The surface this binder covers is built from a helical stretch, neighbouring strands and several loops. The helical part displays a pair of methionines beside a glutamate, while the strands and loops present tyrosines among polar and charged side chains. The target is a prolyl 4-hydroxylase alpha subunit Fe(2+) 2OG dioxygenase domain-containing protein from Alphaproteobacteria, or possibly one domain of it, and the binder is an 83-residue minibinder.

Target sequence: MNDILVLDHVLGEAQRQRVWEFLDQPGWKHGAYSSDRPDAPRYSYKHFAGYQRSAQEDRDPDAIGNELAMMAPVIAEVWRELLRKPLKHQMLSRCYANSMPAGVGGGVHQDSDCREHLTAIYYPQAEWCADQGGETLFFSRNVAEVIKAVVPKPDRLVVFPGTIPHVARPIYGAGDTARITLMFKTLGRRSTGIAERRR

Starting binder: MSEEEELKELKKEFIERIIQVSEQNIKLEQGNKGFNKKQRKEAYKLMDKILKKFLTGDFTLEEMRELVKKFSEMVEKYIEENK

Predicted structure:
């Protein structure tokens, strides 16, 4: 519970709208997944930074952030805000967005075996109703209990250690809407040599 | 073409090559053939140099033209070598 940080109004409406407008453009690719199961659901994605290289390589701690600034300046502004707080002291490893149509969610997974690897999920959409679902669920280590559910409210950020099992649940009832999320995978400066899990 | 327009085109070309490098690494993650470790290391080194120069503005147009050309030729060479 204490390890999962939920921040509301993190960017403000003007910046949220710019992020949304950037994400709500063509160029989504299909084939993302979050589970090793052969029948794992597939959904759409956009990759912004960290896919040309692995952050585990001994590199400039600003390399992926610089890449993000070139590839997606609007998203890099978000990363700069997160570096001020709550992700000061972290290095960017990967930055991407997912788009999950209604009825499509992910599988339960962990992002890392290292607690200093933090994942941040930003929810950029303007409207969300709790009846629509789309929660990010967090589990106990043995995946036996849900320990936290985070509704994708506009302009919300959740930050958590990548060691916590979690899943994106599908949205319901919104025929033409998708669950769009923006992810920042990050490393502690002393943990750059520890492998991230795939995704 | 104006200097501003040429710089915009150089930036566009550089971004296209970054995307090609990304596609090669996605192939490796999927178990397919892509850039080997040496090729990635060399590509990243040049890519980072160009990135820093674009972001800081510490370049002349002639310098950037040559760097982007060099990066483009490197990426094309490595793609061809891995066919």
């Amino acid at each position: 519970m204490n390890d999962i940080l939920v921040l509301d109004h993190v960017l403000g409406e003007a910046q949220r709208q710019r992020v949304w407008e950037f994400l709500d453009q063509p160029g989504w690719k299909h084939g993302a997944y979050s589970s090793d199961r052969p029948d794992a659901p597939r959904y759409s994605y956009k990759h912004f930074a960290g896919y040309q290289r692995s952050a585990q390589e001994d590199r400039d701690p600003d390399a992926i952030g610089n890449e993000l600034a070139m590839m997606a300046p609007v998203i890099a502004e978000v990363w700069r805000e997160l570096l001020r707080k709550p992700l000061k002291h972290q290095m960017l490893s990967r930055c991407y967005a997912n788009s999950m149509p209604a009825g499509v969610g992910g599988g339960v997974h962990q992002d890392s075996d290292c607690r200093e690897h933090l994942t941040a999920i930003y929810y950029p959409q303007a409207e969300w109703c709790a009846d629509q679902g789309g929660e990010t669920l967090f589990f106990s280590r043995n995946v036996a209990e849900v320990i936290k559910a985070v509704v994708p409210k506009p302009d919300r950020l959740v930050v958590f250690p990548g060691t916590i099992p979690h899943v994106a649940r599908p949205i319901y009832g919104a025929g033409d809407t998708a669950r769009i999320t923006l992810m920042f995978k990050t490393l502690g400066r002393r943990s750059t040599g520890i492998a991230e899990r795939r995704r | 073409m104006s200097e501003e327009e040429e710089l915009k085109e150089l930036k566009k070309e550089f971004i296209e090559r970054i995307i090609q490098v990304s596609e090669q690494n996605i192939k490796l993650e999927q178990g397919n053939k892509g850039f080997n470790k040496k090729q990635r290391k060399e590509a990243y080194k040049l890519m980072d140099k160009i990135l820093k120069k674009f972001l800081t503005g510490d370049f002349t147009l002639e310098e950037m033209r040559e760097l982007v050309k060099k990066f483009s030729e490197m990426v094309e060479k490595y793609i061809e070598e891995n066919k």

Every structure here, and every verdict on whether a swap helps, hurts or leaves binding alone, is computed rather than measured. Each mutant is made from and compared with the parent, meaning the best design so far.

Y44V, in the binder's second helix, is predicted to bind more weakly than the starting design. The swap replaces a large aromatic ring with a short, branched side chain that is less comfortable in a helix. Neither design can be placed reliably on the target, however, so contacts cannot explain the result. Tyr44 stays.

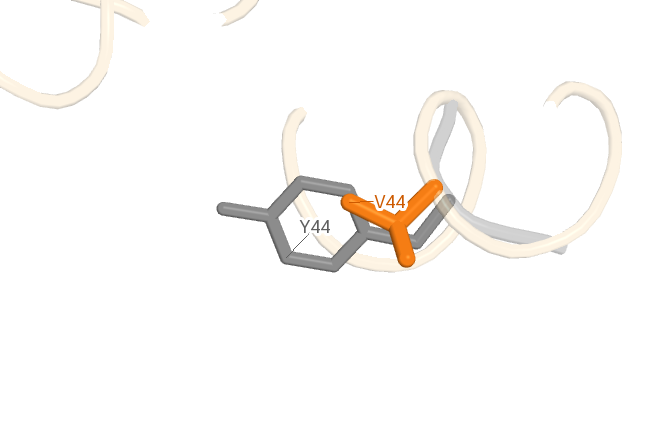
Y44V, with no target residue near enough to draw; close-ups show the old side chain in gray, the new one in orange and target residues in blue. Throughout, dashed lines are the polar contacts of just the one model drawn; some don't hold up in repeat predictions, and the text doesn't count them.

M47K, also in the second helix, gives a predicted gain. The binder now has a defined position, in which its Lys47 forms a salt bridge with the target's Glu67. Methionine cannot make such a pairing of opposite charges, which may be what settles the complex, even though the lysine also lies near the target's positive Arg53. This mutant becomes the parent.

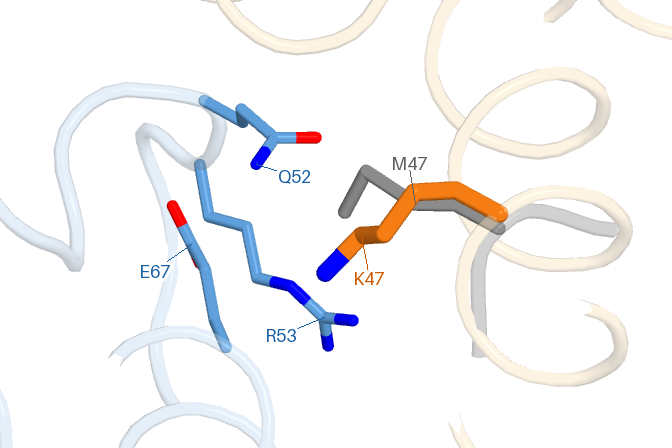
M47K with the target's Gln52, Arg53 and Glu67.

With I18L and E29I together in the first helix, predicted binding is far weaker. In the parent, Ile18 rests against the target's Met71, and Glu29 forms salt bridges with the target's Arg94 and Arg198. The mutant has no dependable placement. Reshaping a hydrophobic contact or removing the negative charge could each be responsible, and neither swap is kept.

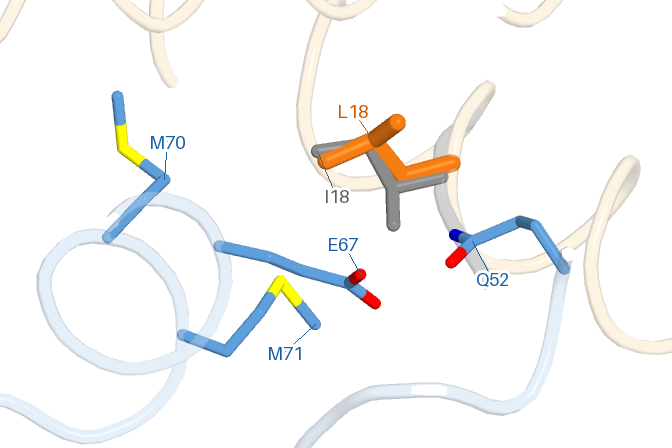
I18L with the target's Gln52, Glu67, Met70 and Met71.

K47I and L55V, both in the second helix, bring a large predicted loss. Isoleucine cannot keep the salt bridge to the target's Glu67, and valine replaces a leucine that lay against the target's Asn66. The binder's position becomes uncertain again. The missing lysine is a natural suspect, given what M47K did, but the pair does not isolate it. The parent is unchanged.

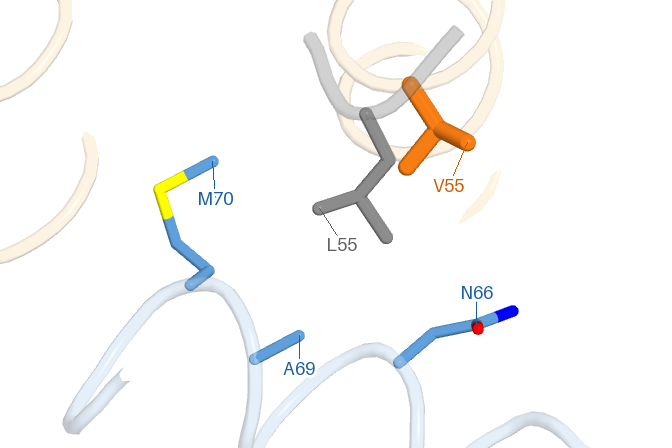
L55V with the target's Asn66, Ala69 and Met70.

F54Y is predicted to bind much more weakly. The binder's Phe54, on the second helix, presses against the target's Met70, whereas the tyrosine version finds no clear place on the target. The only addition is a hydroxyl group. Burying a hydroxyl without a hydrogen-bond partner is costly, which may be why the plain ring is preferred. Phe54 is retained.

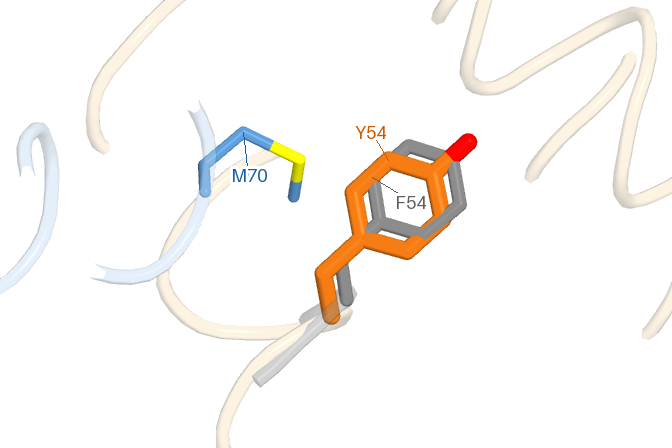
F54Y with the target's Met70.

For F14W, in the first helix, the predicted loss is large. The binder's Phe14 also lies against the target's Met70, and with tryptophan the complex is no longer well defined. Both side chains are aromatic, so the likely difficulty is fitting the larger double ring into the same space. The swap is dropped.

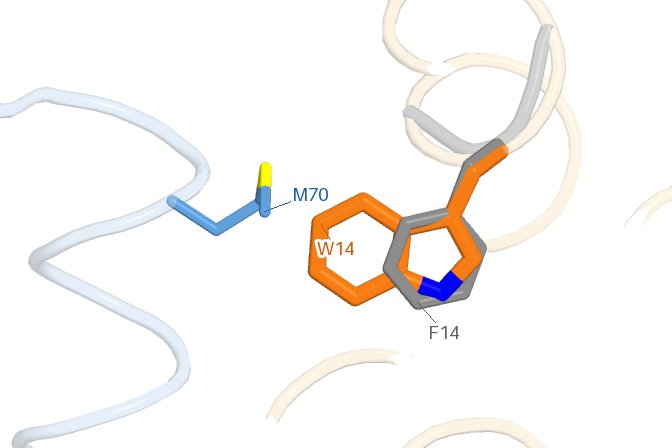
F14W with the target's Met70.

I15Y makes predicted binding far weaker. From the first helix, the parent's Ile15 touches both Met70 and Met71 of the target, but the mutant cannot be positioned with confidence. A long, rigid ring probably fits poorly where a compact side chain sat. The parent keeps Ile15.

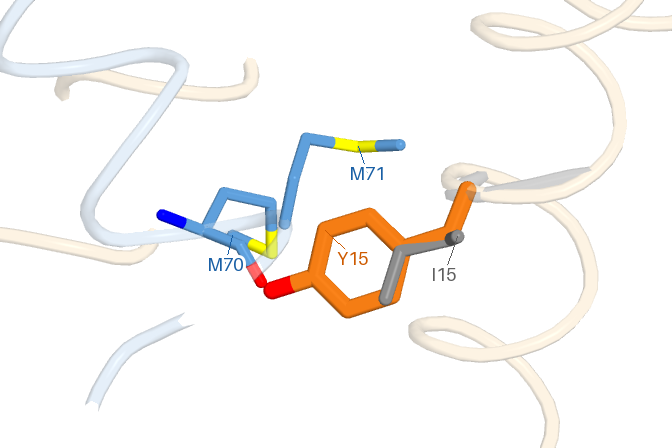
I15Y with the target's Met70 and Met71.

The mutant combining I15F and S22D is predicted to bind more weakly. It puts another ring at the binder position facing the target's methionines, and a negative charge where Ser22, further along the first helix, met the target's Tyr51. No reliable arrangement emerges. Either the bulk or the charge could be at fault, and both swaps are discarded.

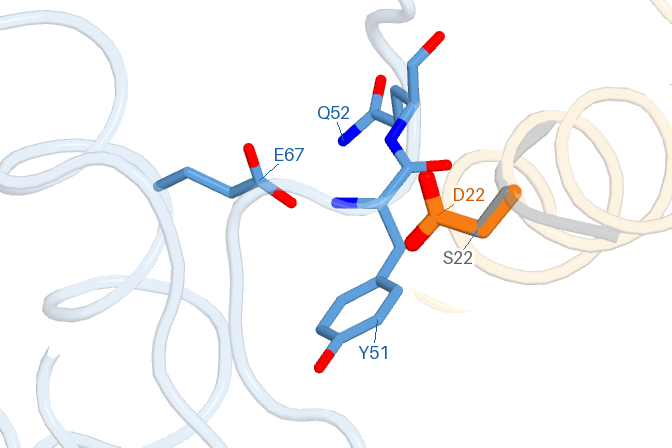
S22D with the target's Tyr51, Gln52 and Glu67.

E29R produces a large predicted loss. The binder's Glu29 pairs with the target's Arg94 and Arg198, so reversing its charge plausibly turns attraction into repulsion. The mutant has no settled position in which to check that reading. Glu29 stays.

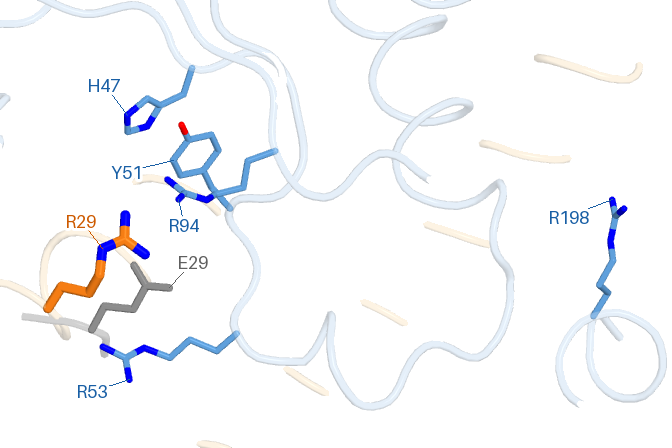
E29R with the target's His47, Tyr51, Arg53, Arg94 and Arg198.

After E23A and R40Q, predicted binding is much weaker. The parent's Glu23, on the first helix, makes a salt bridge with the target's Lys29, while its Arg40, on the second, has no lasting contact with the target. The mutant's placement is unclear. Losing the bridge is the simpler explanation, though an indirect effect of R40Q cannot be excluded. Neither is carried forward.

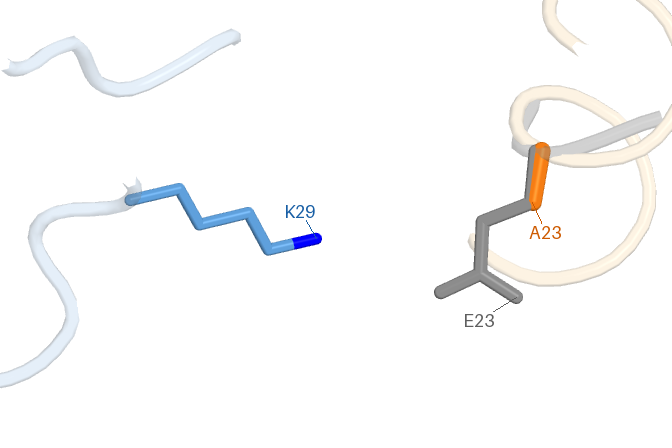
E23A with the target's Lys29.

R40F with L55R is predicted to bind far more weakly. One swap puts a hydrophobic ring at a binder position with no steady target partner, and the other puts a long, charged side chain where Leu55 met the target's Asn66. The complex loses its definition. Crowding by the arginine is possible, but the effects cannot be separated, and the parent stands.

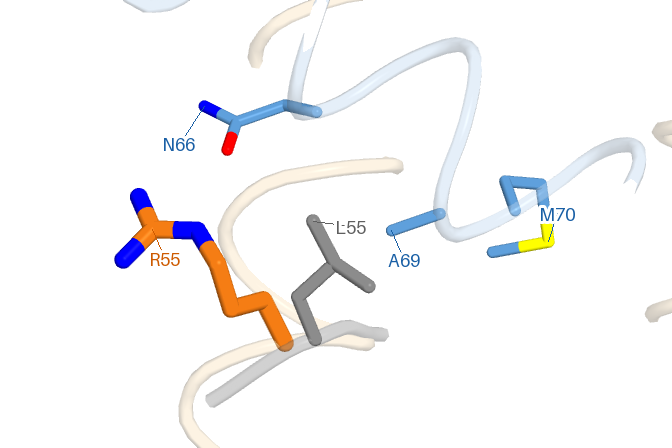
L55R with the target's Asn66, Ala69 and Met70.

L55A yields a large predicted gain. Where leucine sat against the target's Asn66, alanine only grazes it. Contacts disappear elsewhere too: the binder's Val21 leaves the target's Gln52, its Asn25 loses a hydrogen bond to the backbone of the target's Tyr51, and its Glu29 loses the salt bridge to the target's Arg94. These losses do not explain an improvement. Perhaps the small side chain lets the binder sit more comfortably, or alanine's liking for helices helps. This mutant, which also carries M47K, becomes the parent.

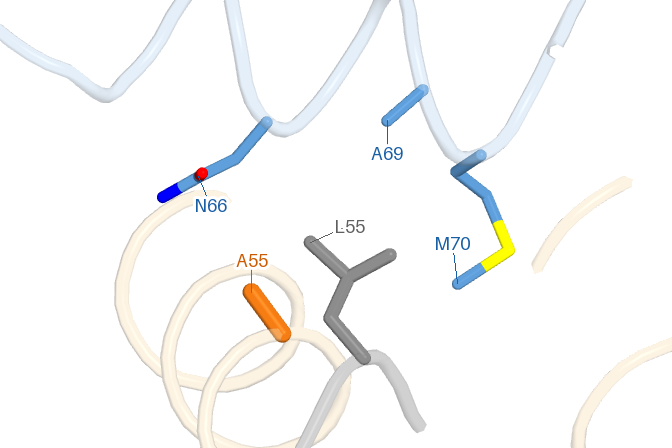
L55A with the target's Asn66, Ala69 and Met70.

Y44E leaves predicted binding far weaker. The parent's Tyr44 only brushes the target's Tyr51, yet with glutamate there the binder shifts, and the new side chain finds no steady partner. Valine also fared poorly here, suggesting that the ring matters more than its light contact implies. Tyr44 is kept.

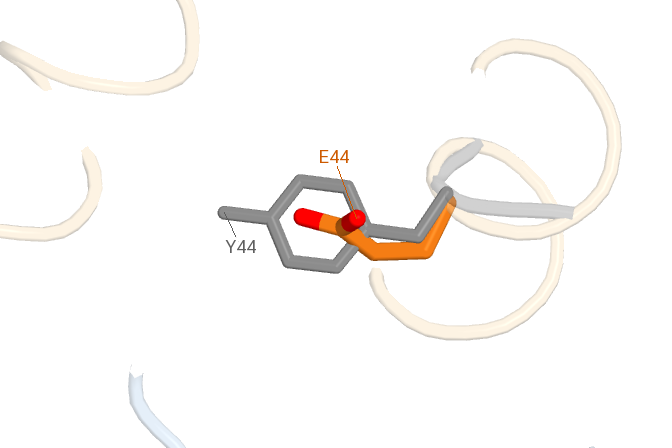
Y44E, with no target residue near enough to draw.

With I15K and I19E, both in the first helix, the binder is predicted to bind more tightly. Like the isoleucines they replace, Lys15 lies against the target's Met70 and Met71, and Glu19 against Met71. Charged side chains have hydrocarbon stems, and a flexible stem may fit where a ring seemingly did not. The new residues are also about a helical turn apart, a spacing at which opposite charges can stabilize a helix. Elsewhere, the binder's Ser22 gains a hydrogen bond to the target's His47. Neither swap can be credited alone, and both pass into the parent.

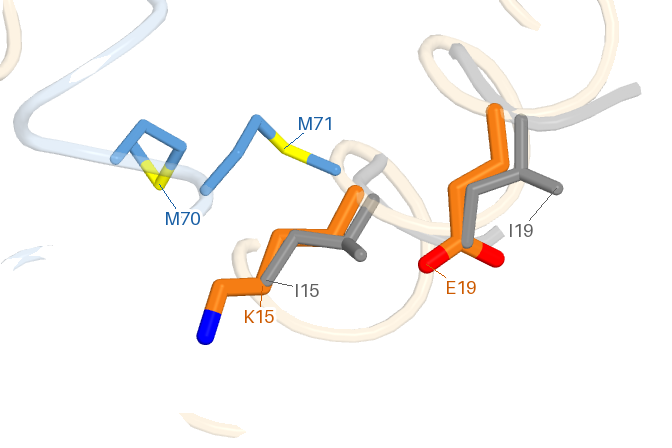
I15K and I19E with the target's Met70 and Met71.

I18V leaves predicted binding about the same. Valine is one carbon smaller than isoleucine but similarly branched, and it still reaches the target's Glu67 and Met71. The extra carbon apparently adds little. With no clear gain, the parent keeps Ile18.

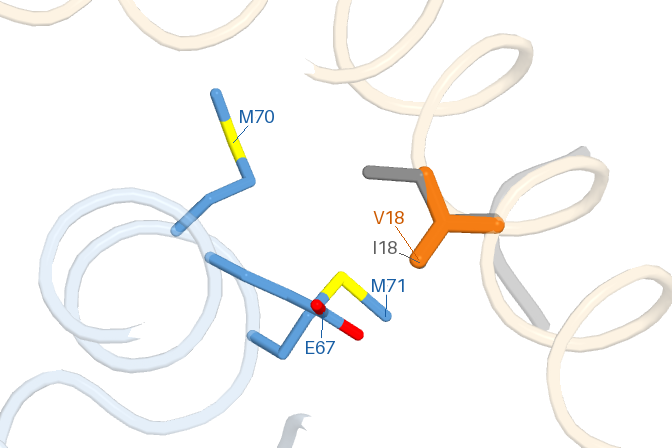
I18V with the target's Glu67, Met70 and Met71.

The best design overall carries I15K, I19E, M47K and L55A. It has a confidently modelled interface and is predicted to bind far more tightly than the starting design.

Final binder: MSEEEELKELKKEFKERIEQVSEQNIKLEQGNKGFNKKQRKEAYKLKDKILKKFATGDFTLEEMRELVKKFSEMVEKYIEENK

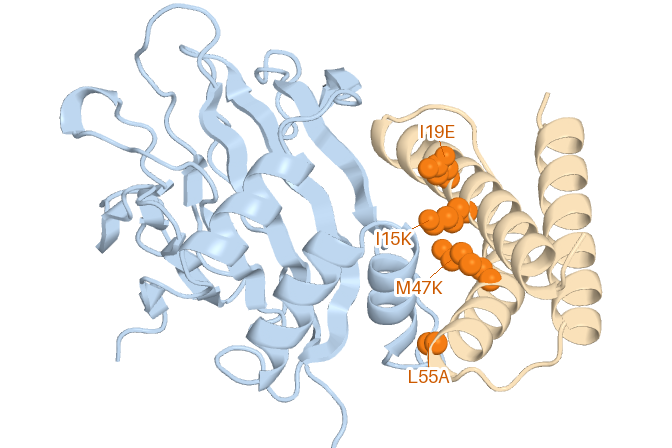
The whole final complex, with the target in pale blue, the binder in pale orange and the side chains that differ from the start as orange spheres.

The predictions favor a binder that covers the target's Met70 and Met71 with well-fitted side chains. The binder's Lys11, Phe14, Leu51 and Phe54 meet the former, Ile18 and Glu19 the latter, and Lys15 both. Phenylalanine is preferred over the larger rings tried at binder positions 14 and 54, isoleucine or valine serves at 18, and a flexible lysine and glutamate pair suits 15 and 19.

Around that patch, the predictions favor complementary charges. The best supported is the binder's Lys47 opposite the target's Glu67. The binder's Glu23, Asp48 and Lys52 pair with the target's Lys29, Arg59 and Asp60 respectively, though none was changed alone. The models also favor tyrosine at binder position 44, finally lying against the target's Tyr51 and Arg59, glutamate at 29, hydrogen bonding with the target's Tyr33 and Gln52, and a small alanine at 55. On the binder, they argue against aromatic rings at 15, added bulk at 14 or 54, a positive charge at 29 and removing the ring at 44.